# A nanobody against a TrkA C-terminal domain

An aspartate on a short helix of the target lay within reach of all three binding loops of the starting nanobody. A histidine followed it in the chain, and lysines, arginines, further aspartates and aliphatic side chains filled out the site. The target was a TrkA C-terminal domain-containing protein from Gammaproteobacteria, possibly represented here by a single domain.

Target sequence: VTEEVVVKNHNAVGKRLAQLKLTDHGCFLTRVIRSQMEMPIDDNVVLNKGDVLQGSGDARRVKSIADRIGFISIHL

Starting nanobody (VHH) sequence: QVQLVESGGGLVQPGGSLRLSCAASGFTIEDYTMGWYRQAPGKQRELVARFLGILPPDYADSVKGRFTISGDNAKNTVYLQMNSLKPEDTAVYYCNALEASAFPDKPRPNYWGQGTQVTVSS

Co-folded model of the target and the binder:
């Protein structure tokens, strides 16, 4: 699935994108949205509360990520 | 200089417990996917557990429920708590560090420790 995950939790805020270890969890990132604008993506981007990570992976793995760092955003 | 130093191995009876430590220097473990692998004589090295920081760790099926991987960022150390040990767990246990990345195609440096022997025998 592809989902948008809102960064909220203190254990993720302040981390670099690489430190989330998404690739090793079997997920990959496609976009980072901050203040409703797409940001350049690289391993050294530091996560802010409210950042939206658009990523793809197995539904259970994506939910696992969302539960640890924030929540899945409903966008229709 | 990157170094990984394993410790905590030894001889233990079946059903016993050991805790392995992997102390890292030259990098912060938050920037690496830390893992434990093992190799028994005459066998290929196999994954035991991977520490994924705030994400759920990975375990080999043969150790699930018995082994727990954890990390202490302040001590820059990862641990493998091994409970209910079986003779089949006898092996040299190696610590591994793989540089983390959000991008699957990026080259990722890979480092190994010297290994620590675990022997489970009555």
């Amino acid at each position: 699935v592809t989902e948008e995950v809102v960064v909220k939790n203190h254990n993720a805020v302040g981390k670099r994108l690489a430190q989330l270890k998404l690739t090793d969890h079997g997920c990959f990132l496609t976009r980072v949205i901050r203040s409703q604008m797409e940001m350049p993506i690289d391993d050294n981007v530091v996560l802010n509360k409210g950042d939206v990570l658009q990523g793809s992976g197995d539904a259970r793995r994506v939910k696992s990520i969302a539960d640890r760092i924030g929540f899945i955003s409903i966008h229709l | 200089q990157v170094q990984l130093v394993e410790s905590g191995g030894g001889l233990v009876q079946p059903g016993g417990s050991l805790r392995l430590s992997c102390a890292a220097s030259g990098f912060t473990i938050e920037d690496y996917t830390m893992g434990w692998y093992r190799q028994a004589p005459g066998k290929q090295r196999e994954l035991v557990a991977r520490f994924l920081g705030i994400l759920p760790p990975d375990y080999a099926d043969s150790v699930k429920g018995r082994f727990t991987i954890s990390g202490d960022n302040a001590k820059n150390t990862v641990y493998l708590q091994m409970n209910s040990l079986k003779p089949e767990d006898t092996a040299v246990y190696y610590c591994n560090a793989l540089e983390a990345s959000a991008f699957p195609d990026k080259p990722r440096p890979n480092y190994w420790g010297q290994g620590t022997q675990v022997t489970v025998s009555s």

Every structure was predicted, and every verdict on binding was computed from those models, not measured. Residues are numbered sequentially along each chain, without an antibody numbering scheme. Each variant was built on and compared with the best design so far, called the reference.

## 1. Phe51→Tyr

Phe51, in the nanobody's CDR2, only grazed target Lys21. Changing it to tyrosine was predicted to leave binding essentially unchanged, and the starting design remained the reference. Tyr51 stayed just as marginal, and its added hydroxyl found no partner on the target.

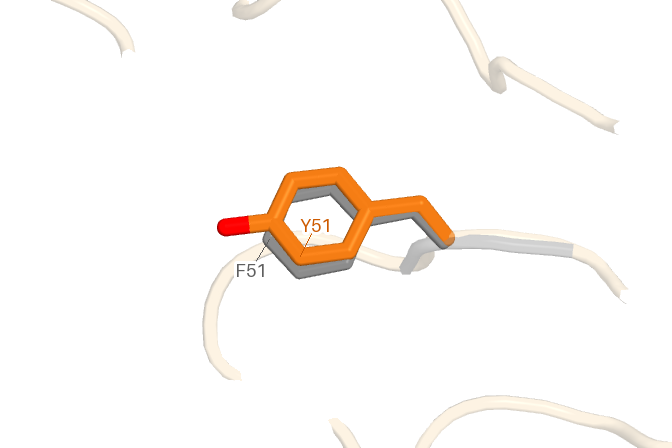
Phe51→Tyr, with the old side chain gray and the new one orange; target residues, blue in these close-ups, are too distant to appear here. These views use one predicted model apiece and draw its polar contacts as dashes; only those that persist from model to model count as bonds in the text.

## 2. Leu55→Tyr

Leu55 of CDR2 lay against the target's helical residues His25, Ile65 and Arg68. Tyrosine here was predicted to weaken binding and was not kept.

Tyr55 retained those neighbors, reached target Leu20 and hydrogen-bonded to its backbone, while CDR3 also gained contacts. However, nanobody Leu52 came away from target Asp24 and His25, and Ile54 from target Ala12. The larger ring may have won its contacts by displacing the rest of its loop.

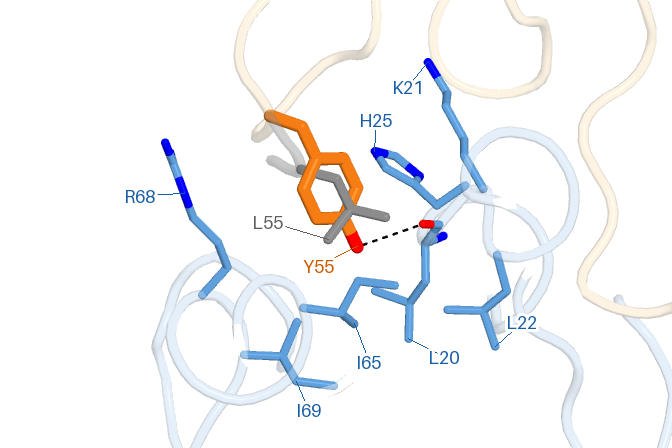
Leu55→Tyr among target Leu20, His25, Ile65 and Arg68.

## 3. Ala102→Leu

In CDR3, Ala102 touched target Leu17 and made a backbone hydrogen bond to target Asp43. The change to leucine was predicted to strengthen binding, and this variant became the reference.

Leu102 kept both interactions, extended to Leu29 on a target strand and added a backbone hydrogen bond to target Thr23. A larger aliphatic group probably covered this nonpolar patch better than a methyl could. The gain came despite losses elsewhere, including the salt bridge from nanobody Arg50 to target Asp24.

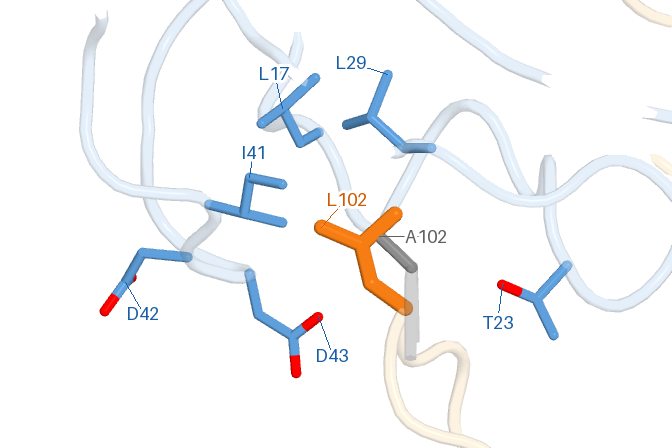
Ala102→Leu beside target Leu17, Thr23, Leu29 and Asp43.

## 4. Ser101→Thr

Ser101, also in CDR3, was hydrogen-bonded to Asp43 in a target loop. With threonine in its place, the model predicted stronger binding, and the change was carried forward.

Thr101 made the same bond, so the contacts did not explain the improvement. One possibility was that its branched side chain steadied the loop while preserving the hydroxyl.

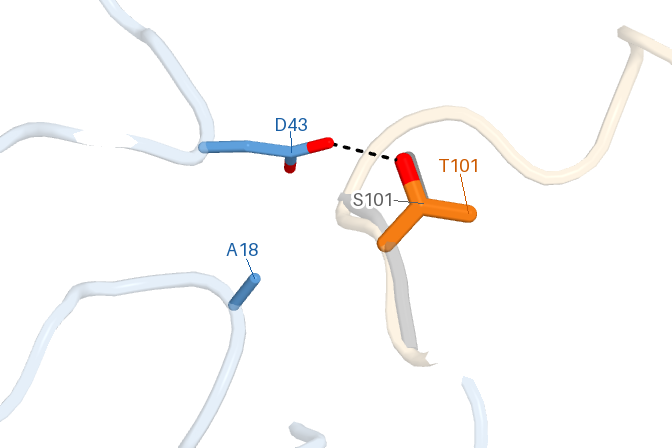
Ser101→Thr with target Ala18 and Asp43.

## 5. Ile29→Trp

Ile29 of CDR1 made only glancing contact with target Lys21. Predicted binding weakened when it became tryptophan, so isoleucine stayed.

Trp29 formed no lasting contact with the target, although nanobody Arg50 regained its salt bridge to target Asp24. The bulky indole may have disturbed the shape of CDR1, but the contacts offered no clear cause.

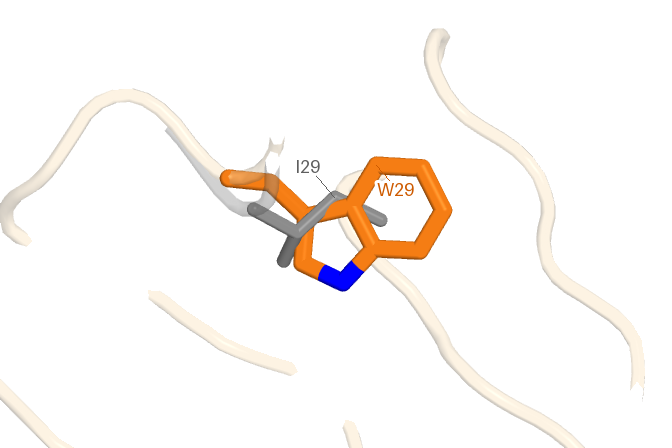
Ile29→Trp, with no target residue near enough to be drawn.

## 6. Arg50→Phe/Leu52→Asn/Leu102→Phe

In CDR2, Arg50 lay against target Asp24 and hydrogen-bonded to its backbone, while Leu52 touched target His25. Leu102 of CDR3 met target Leu17 and Leu29. Together, the three changes were predicted to weaken binding greatly, and they were discarded.

The variant could not be placed reliably on the target. Loss of a positive charge beside an aspartate, a polar group against the histidine and crowding at position 102 were all plausible causes, but they could not be separated.

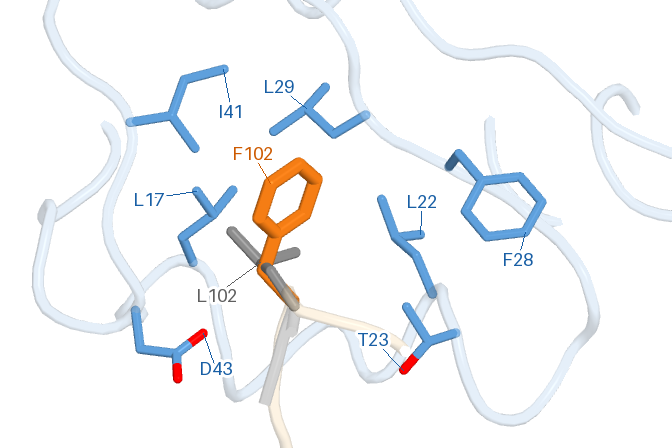
Leu102→Phe near target Leu17, Thr23, Leu29 and Ile41.

## 7. Leu52→Ser/Pro56→Ser/Leu102→Ala

Leu52 and Pro56 of CDR2 both rested against target His25, and Pro56 also met target Ser64 and Arg68. Leu102 covered the patch at target Leu17 and Leu29. A large weakening of binding was predicted for this variant, and the reference stood.

No trustworthy binding arrangement emerged. The changes removed nonpolar surface from two loops at once, which probably mattered, though their individual shares were unknown.

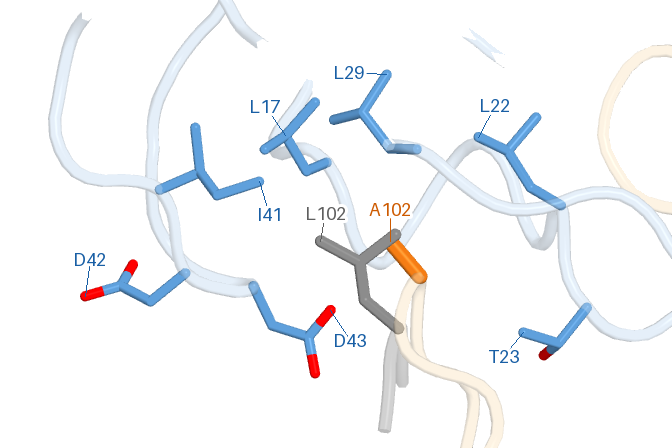
Leu102→Ala near target Leu17, Thr23, Leu29 and Asp43.

## 8. Asp105→Gly

Asp105 sat in CDR3 without a persistent target partner. Glycine made no appreciable difference to predicted binding and was not adopted. It too stayed clear of the target, suggesting that neither the charge nor the side chain was needed for recognition.

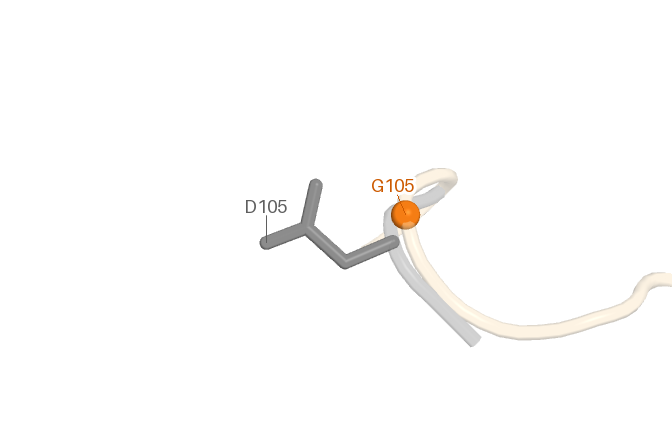
Asp105→Gly, with no target residue close enough to show.

## 9. Asp58→Gln

Asp58 of CDR2 formed a salt bridge with Arg61 on a target helix. Binding was predicted to remain about the same with glutamine, and the reference kept its aspartate.

Gln58 instead hydrogen-bonded to the backbone of target Asp24, and nanobody Arg50 traded close packing with that residue for a salt bridge. The new polar interactions seemingly offset the old.

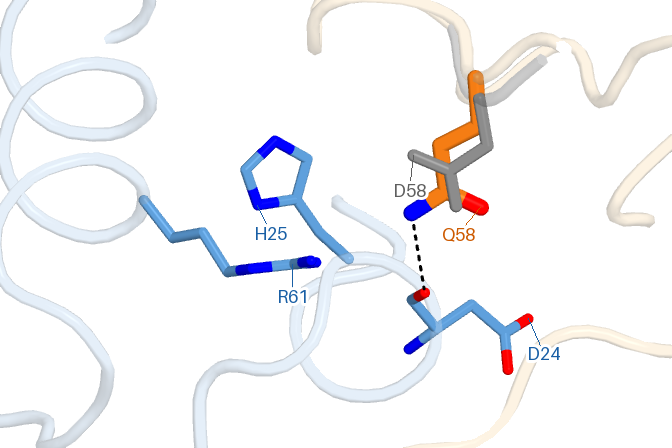
Asp58→Gln with target Asp24, His25 and Arg61.

## 10. Tyr32→Phe/Pro109→Thr/Asn110→Ser

Tyr32 of CDR1 made a backbone hydrogen bond to target Lys21, whereas Pro109 and Asn110 of CDR3 had no regular contact with the target. This combination was predicted to strengthen binding, and all three changes entered the reference.

Phe32 preserved the backbone bond, and Thr109 and Ser110 remained outside the interface. The contacts therefore left the gain unexplained. An effect on loop conformation was possible, but no one change could be credited.

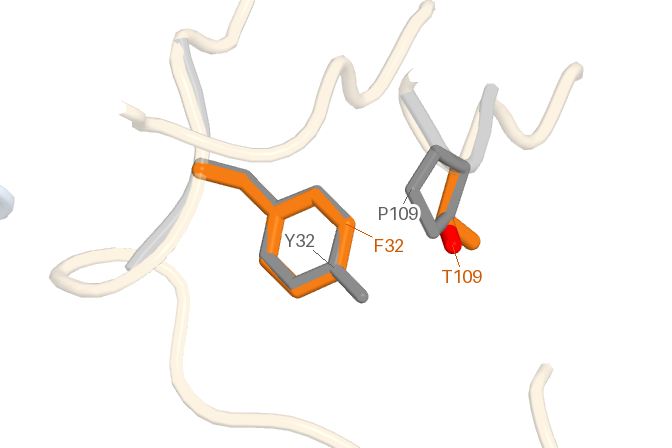
Tyr32→Phe and Pro109→Thr, with no target residue within drawing range.

## 11. Asp31→Asn/Ile54→Val/Pro56→Ser

Asp31 of CDR1 formed a salt bridge with target Arg16 and a hydrogen bond with target Gln19. In CDR2, Ile54 touched target Asn11 and Ala12, and Pro56 met target His25, Ser64 and Arg68. The variant was predicted to bind more weakly and was set aside.

Asn31 reduced the salt bridge to a hydrogen bond, and Val54 no longer reached Ala12. Ser56 exchanged packing for hydrogen bonds to Ser64 and Arg68, while nanobody Leu55 lost contact with Arg68. The added bonds apparently did not repay the combined loss of charge and nonpolar contact.

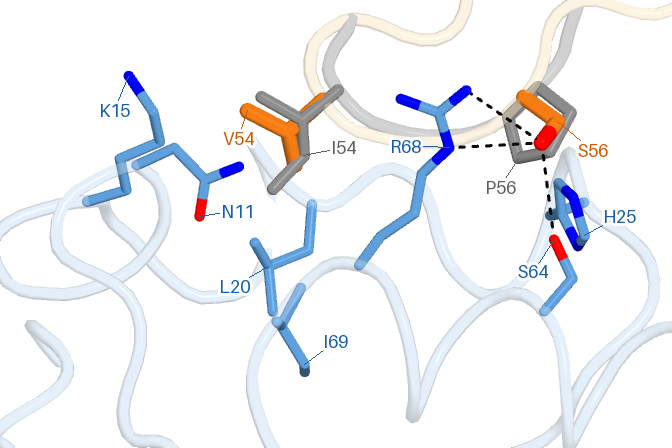
Ile54→Val and Pro56→Ser near target Asn11, His25, Ser64 and Arg68.

## 12. Asp31→Pro/Asp58→Asn/Ala100→Arg

Asp31 engaged target Arg16 and Gln19, Asp58 by now only skimmed target Asp24 and Arg61, and Ala100 of CDR3 lay against target Lys21. These changes were predicted to weaken binding sharply, and none was retained.

The modelled placement was too uncertain to reveal new contacts. Removing two negative charges and adding a positive one may have suited this lysine- and arginine-bearing surface poorly, and proline could also have distorted CDR1.

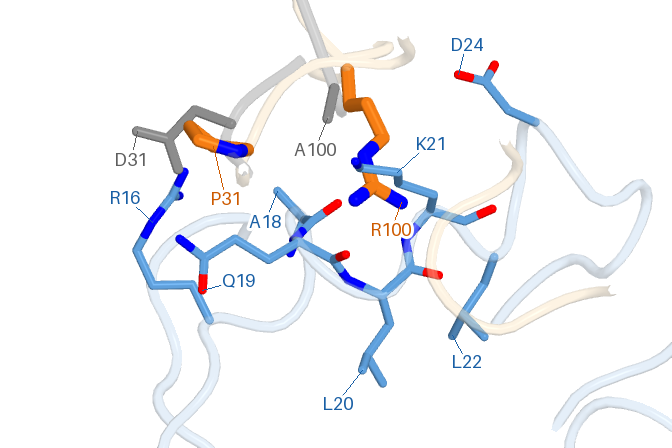
Ala100→Arg and Asp31→Pro, laid onto the reference's pose, near target Arg16, Gln19 and Lys21.

## 13. Ile54→Gln

Ile54 lay against Asn11 and Ala12 in a target loop, with its backbone hydrogen-bonded to target Arg68. Weaker binding was predicted for glutamine, so the reference was unchanged.

Gln54 kept the Arg68 bond and the Asn11 contact, and added a hydrogen bond to the Asn11 backbone, but it lost Ala12. The amide probably gained too little to make up for shedding water and giving up isoleucine's nonpolar fit.

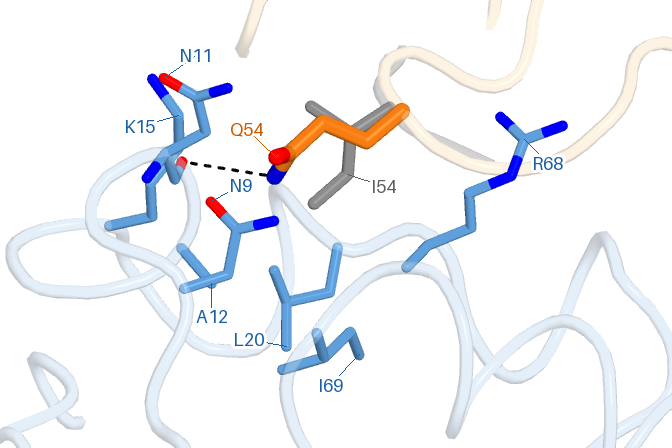
Ile54→Gln with target Asn11, Ala12 and Arg68.

## 14. Thr33→Trp/Pro56→Tyr/Phe103→Arg

Thr33 of CDR1 hydrogen-bonded to target Asp24, Pro56 sat against target His25, Ser64 and Arg68, and Phe103 of CDR3 met target Ile41 and Asp43. Predicted binding was far weaker after the triple change, which was dropped.

The model gave no dependable complex. Large rings in place of two compact residues may have caused crowding, and arginine may have been a poor partner for Ile41, but no single cause was isolated.

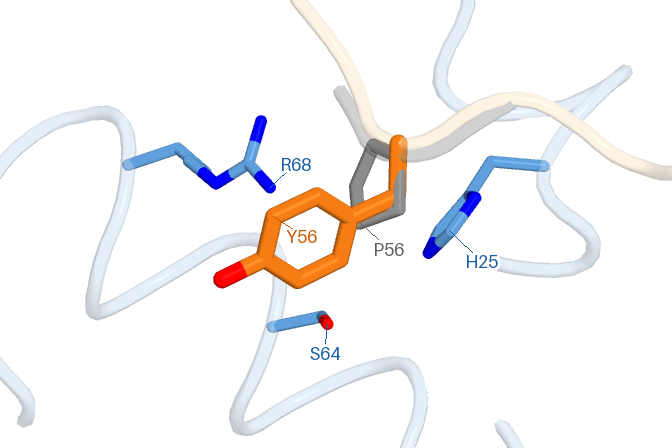
Pro56→Tyr, superimposed on the reference's pose, beside target His25, Ser64 and Arg68.

## 15. Phe32→Met/Asp58→Thr/Ala100→Met

Phe32 bonded through its backbone to target Lys21, which Ala100 also touched, while Asp58 lay at the fringe of the site. The three replacements were predicted to weaken binding greatly and were not carried forward.

Met32 kept the backbone bond, Thr58 remained peripheral, and Met100 spread across target Ala18, Gln19 and Lys21. Contacts were gained elsewhere too, but in CDR2, Arg50 lost its bond to the target Asp24 backbone, Leu55 left target Arg68 and Pro56 left target His25. The changes may jointly have shifted the nanobody and loosened that loop's hold.

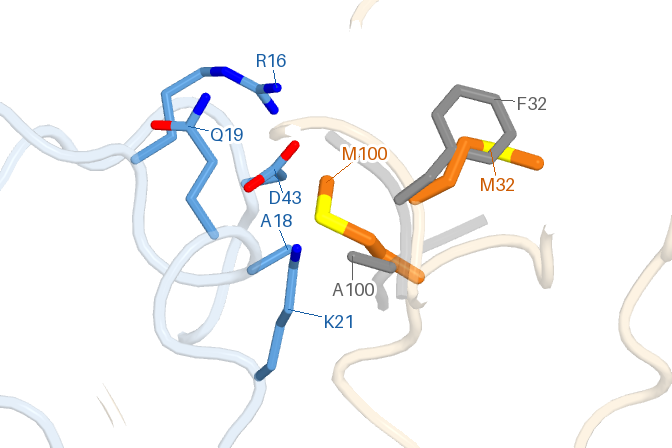
Ala100→Met and Phe32→Met near target Ala18, Gln19 and Lys21.

## 16. Leu102→Val

Leu102 contacted target Leu17 and Leu29, with backbone hydrogen bonds to target Thr23 and Asp43. Valine was predicted to bind about equally well, and leucine stayed in the reference.

Val102 lost Leu29 but kept Leu17 and both bonds, and settled against target Ile41 and Asp43. The patch apparently accepted either branched aliphatic side chain, so reaching Leu29 was not essential.

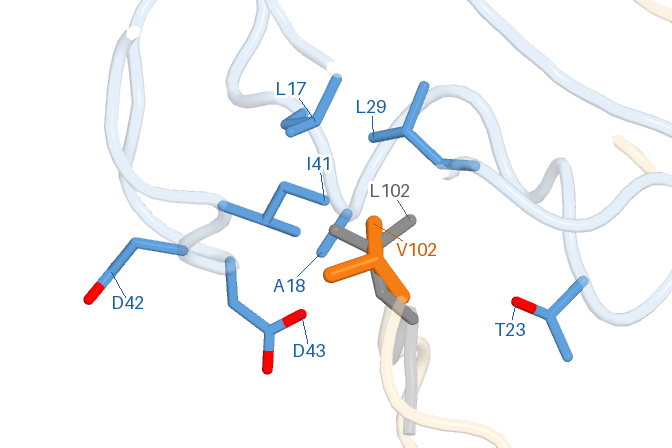
Leu102→Val among target Leu17, Leu29, Ile41 and Asp43.

## 17. Ile54→Phe/Ala100→Ser/Pro107→Glu

Ile54 touched target Asn11 and Ala12, Ala100 touched target Lys21, and Pro107 of CDR3 had no consistent partner. Changing all three was predicted to weaken binding, and the reference held.

Phe54 kept its neighbors and added packing with target Leu20, Arg68 and Ile69. Ser100 hydrogen-bonded to Lys21, and Glu107 stayed off the target. These richer contacts did not account for the decline, which might have reflected strain around the ring, a polar group at position 100 or the loss of proline's rigidity.

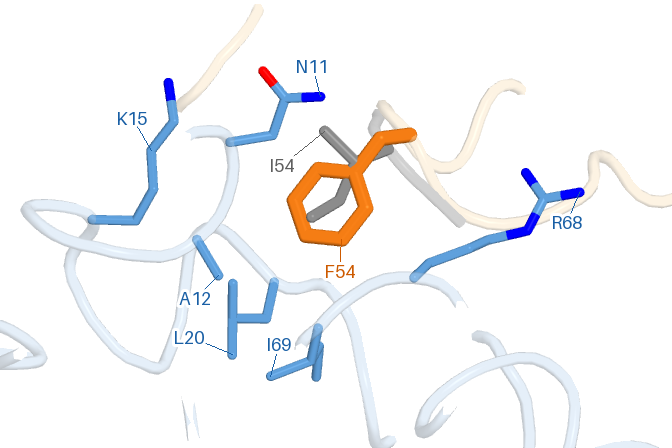
Ile54→Phe with target Asn11, Ala12, Leu20, Arg68 and Ile69.

## The resulting design and what the target favors

The best design was variant 10, which carried Tyr32→Phe/Ser101→Thr/Ala102→Leu/Pro109→Thr/Asn110→Ser. It was predicted to bind far more strongly than the starting nanobody, with a confidently modelled interface.

Final nanobody sequence: QVQLVESGGGLVQPGGSLRLSCAASGFTIEDFTMGWYRQAPGKQRELVARFLGILPPDYADSVKGRFTISGDNAKNTVYLQMNSLKPEDTAVYYCNALEATLFPDKPRTSYWGQGTQVTVSS

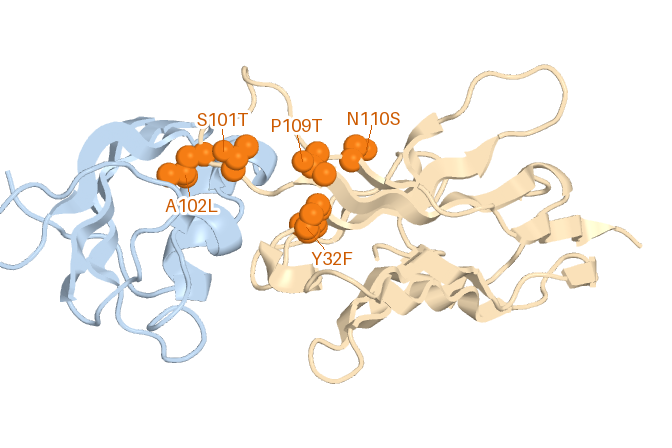
The whole final complex, with the target pale blue, the nanobody pale orange and the side chains that differ from the start as orange spheres.

The predictions favored a binder that surrounded target Asp24 with polar partners, here Thr33, Arg50 and Arg108, and met target Lys15 and Arg16 with the acidic Glu30 and Asp31. None of these nanobody residues was changed alone, so their importance was inferred largely from the models.

The best-supported preferences lay in CDR3: threonine over serine at position 101, facing target Asp43, and leucine or valine at 102, against target Leu17. Beside them, the favored design kept a small Ala100 against target Lys21 and an aromatic Phe103 against target Ile41. In CDR2, the predictions favored modestly sized nonpolar side chains, with Ile54 at target Asn11 and Ala12, and Leu52, Leu55 and Pro56 around target His25. Positions 51, 58 and 105 tolerated the single changes tried.

The predictions argued against bulky aromatics at positions 29 and 55, a polar amide at 54, and combinations that altered several contacting residues at once. Extra hydrogen bonds or broader packing were no guarantee of stronger predicted binding, particularly when the existing CDR2 contacts were disturbed.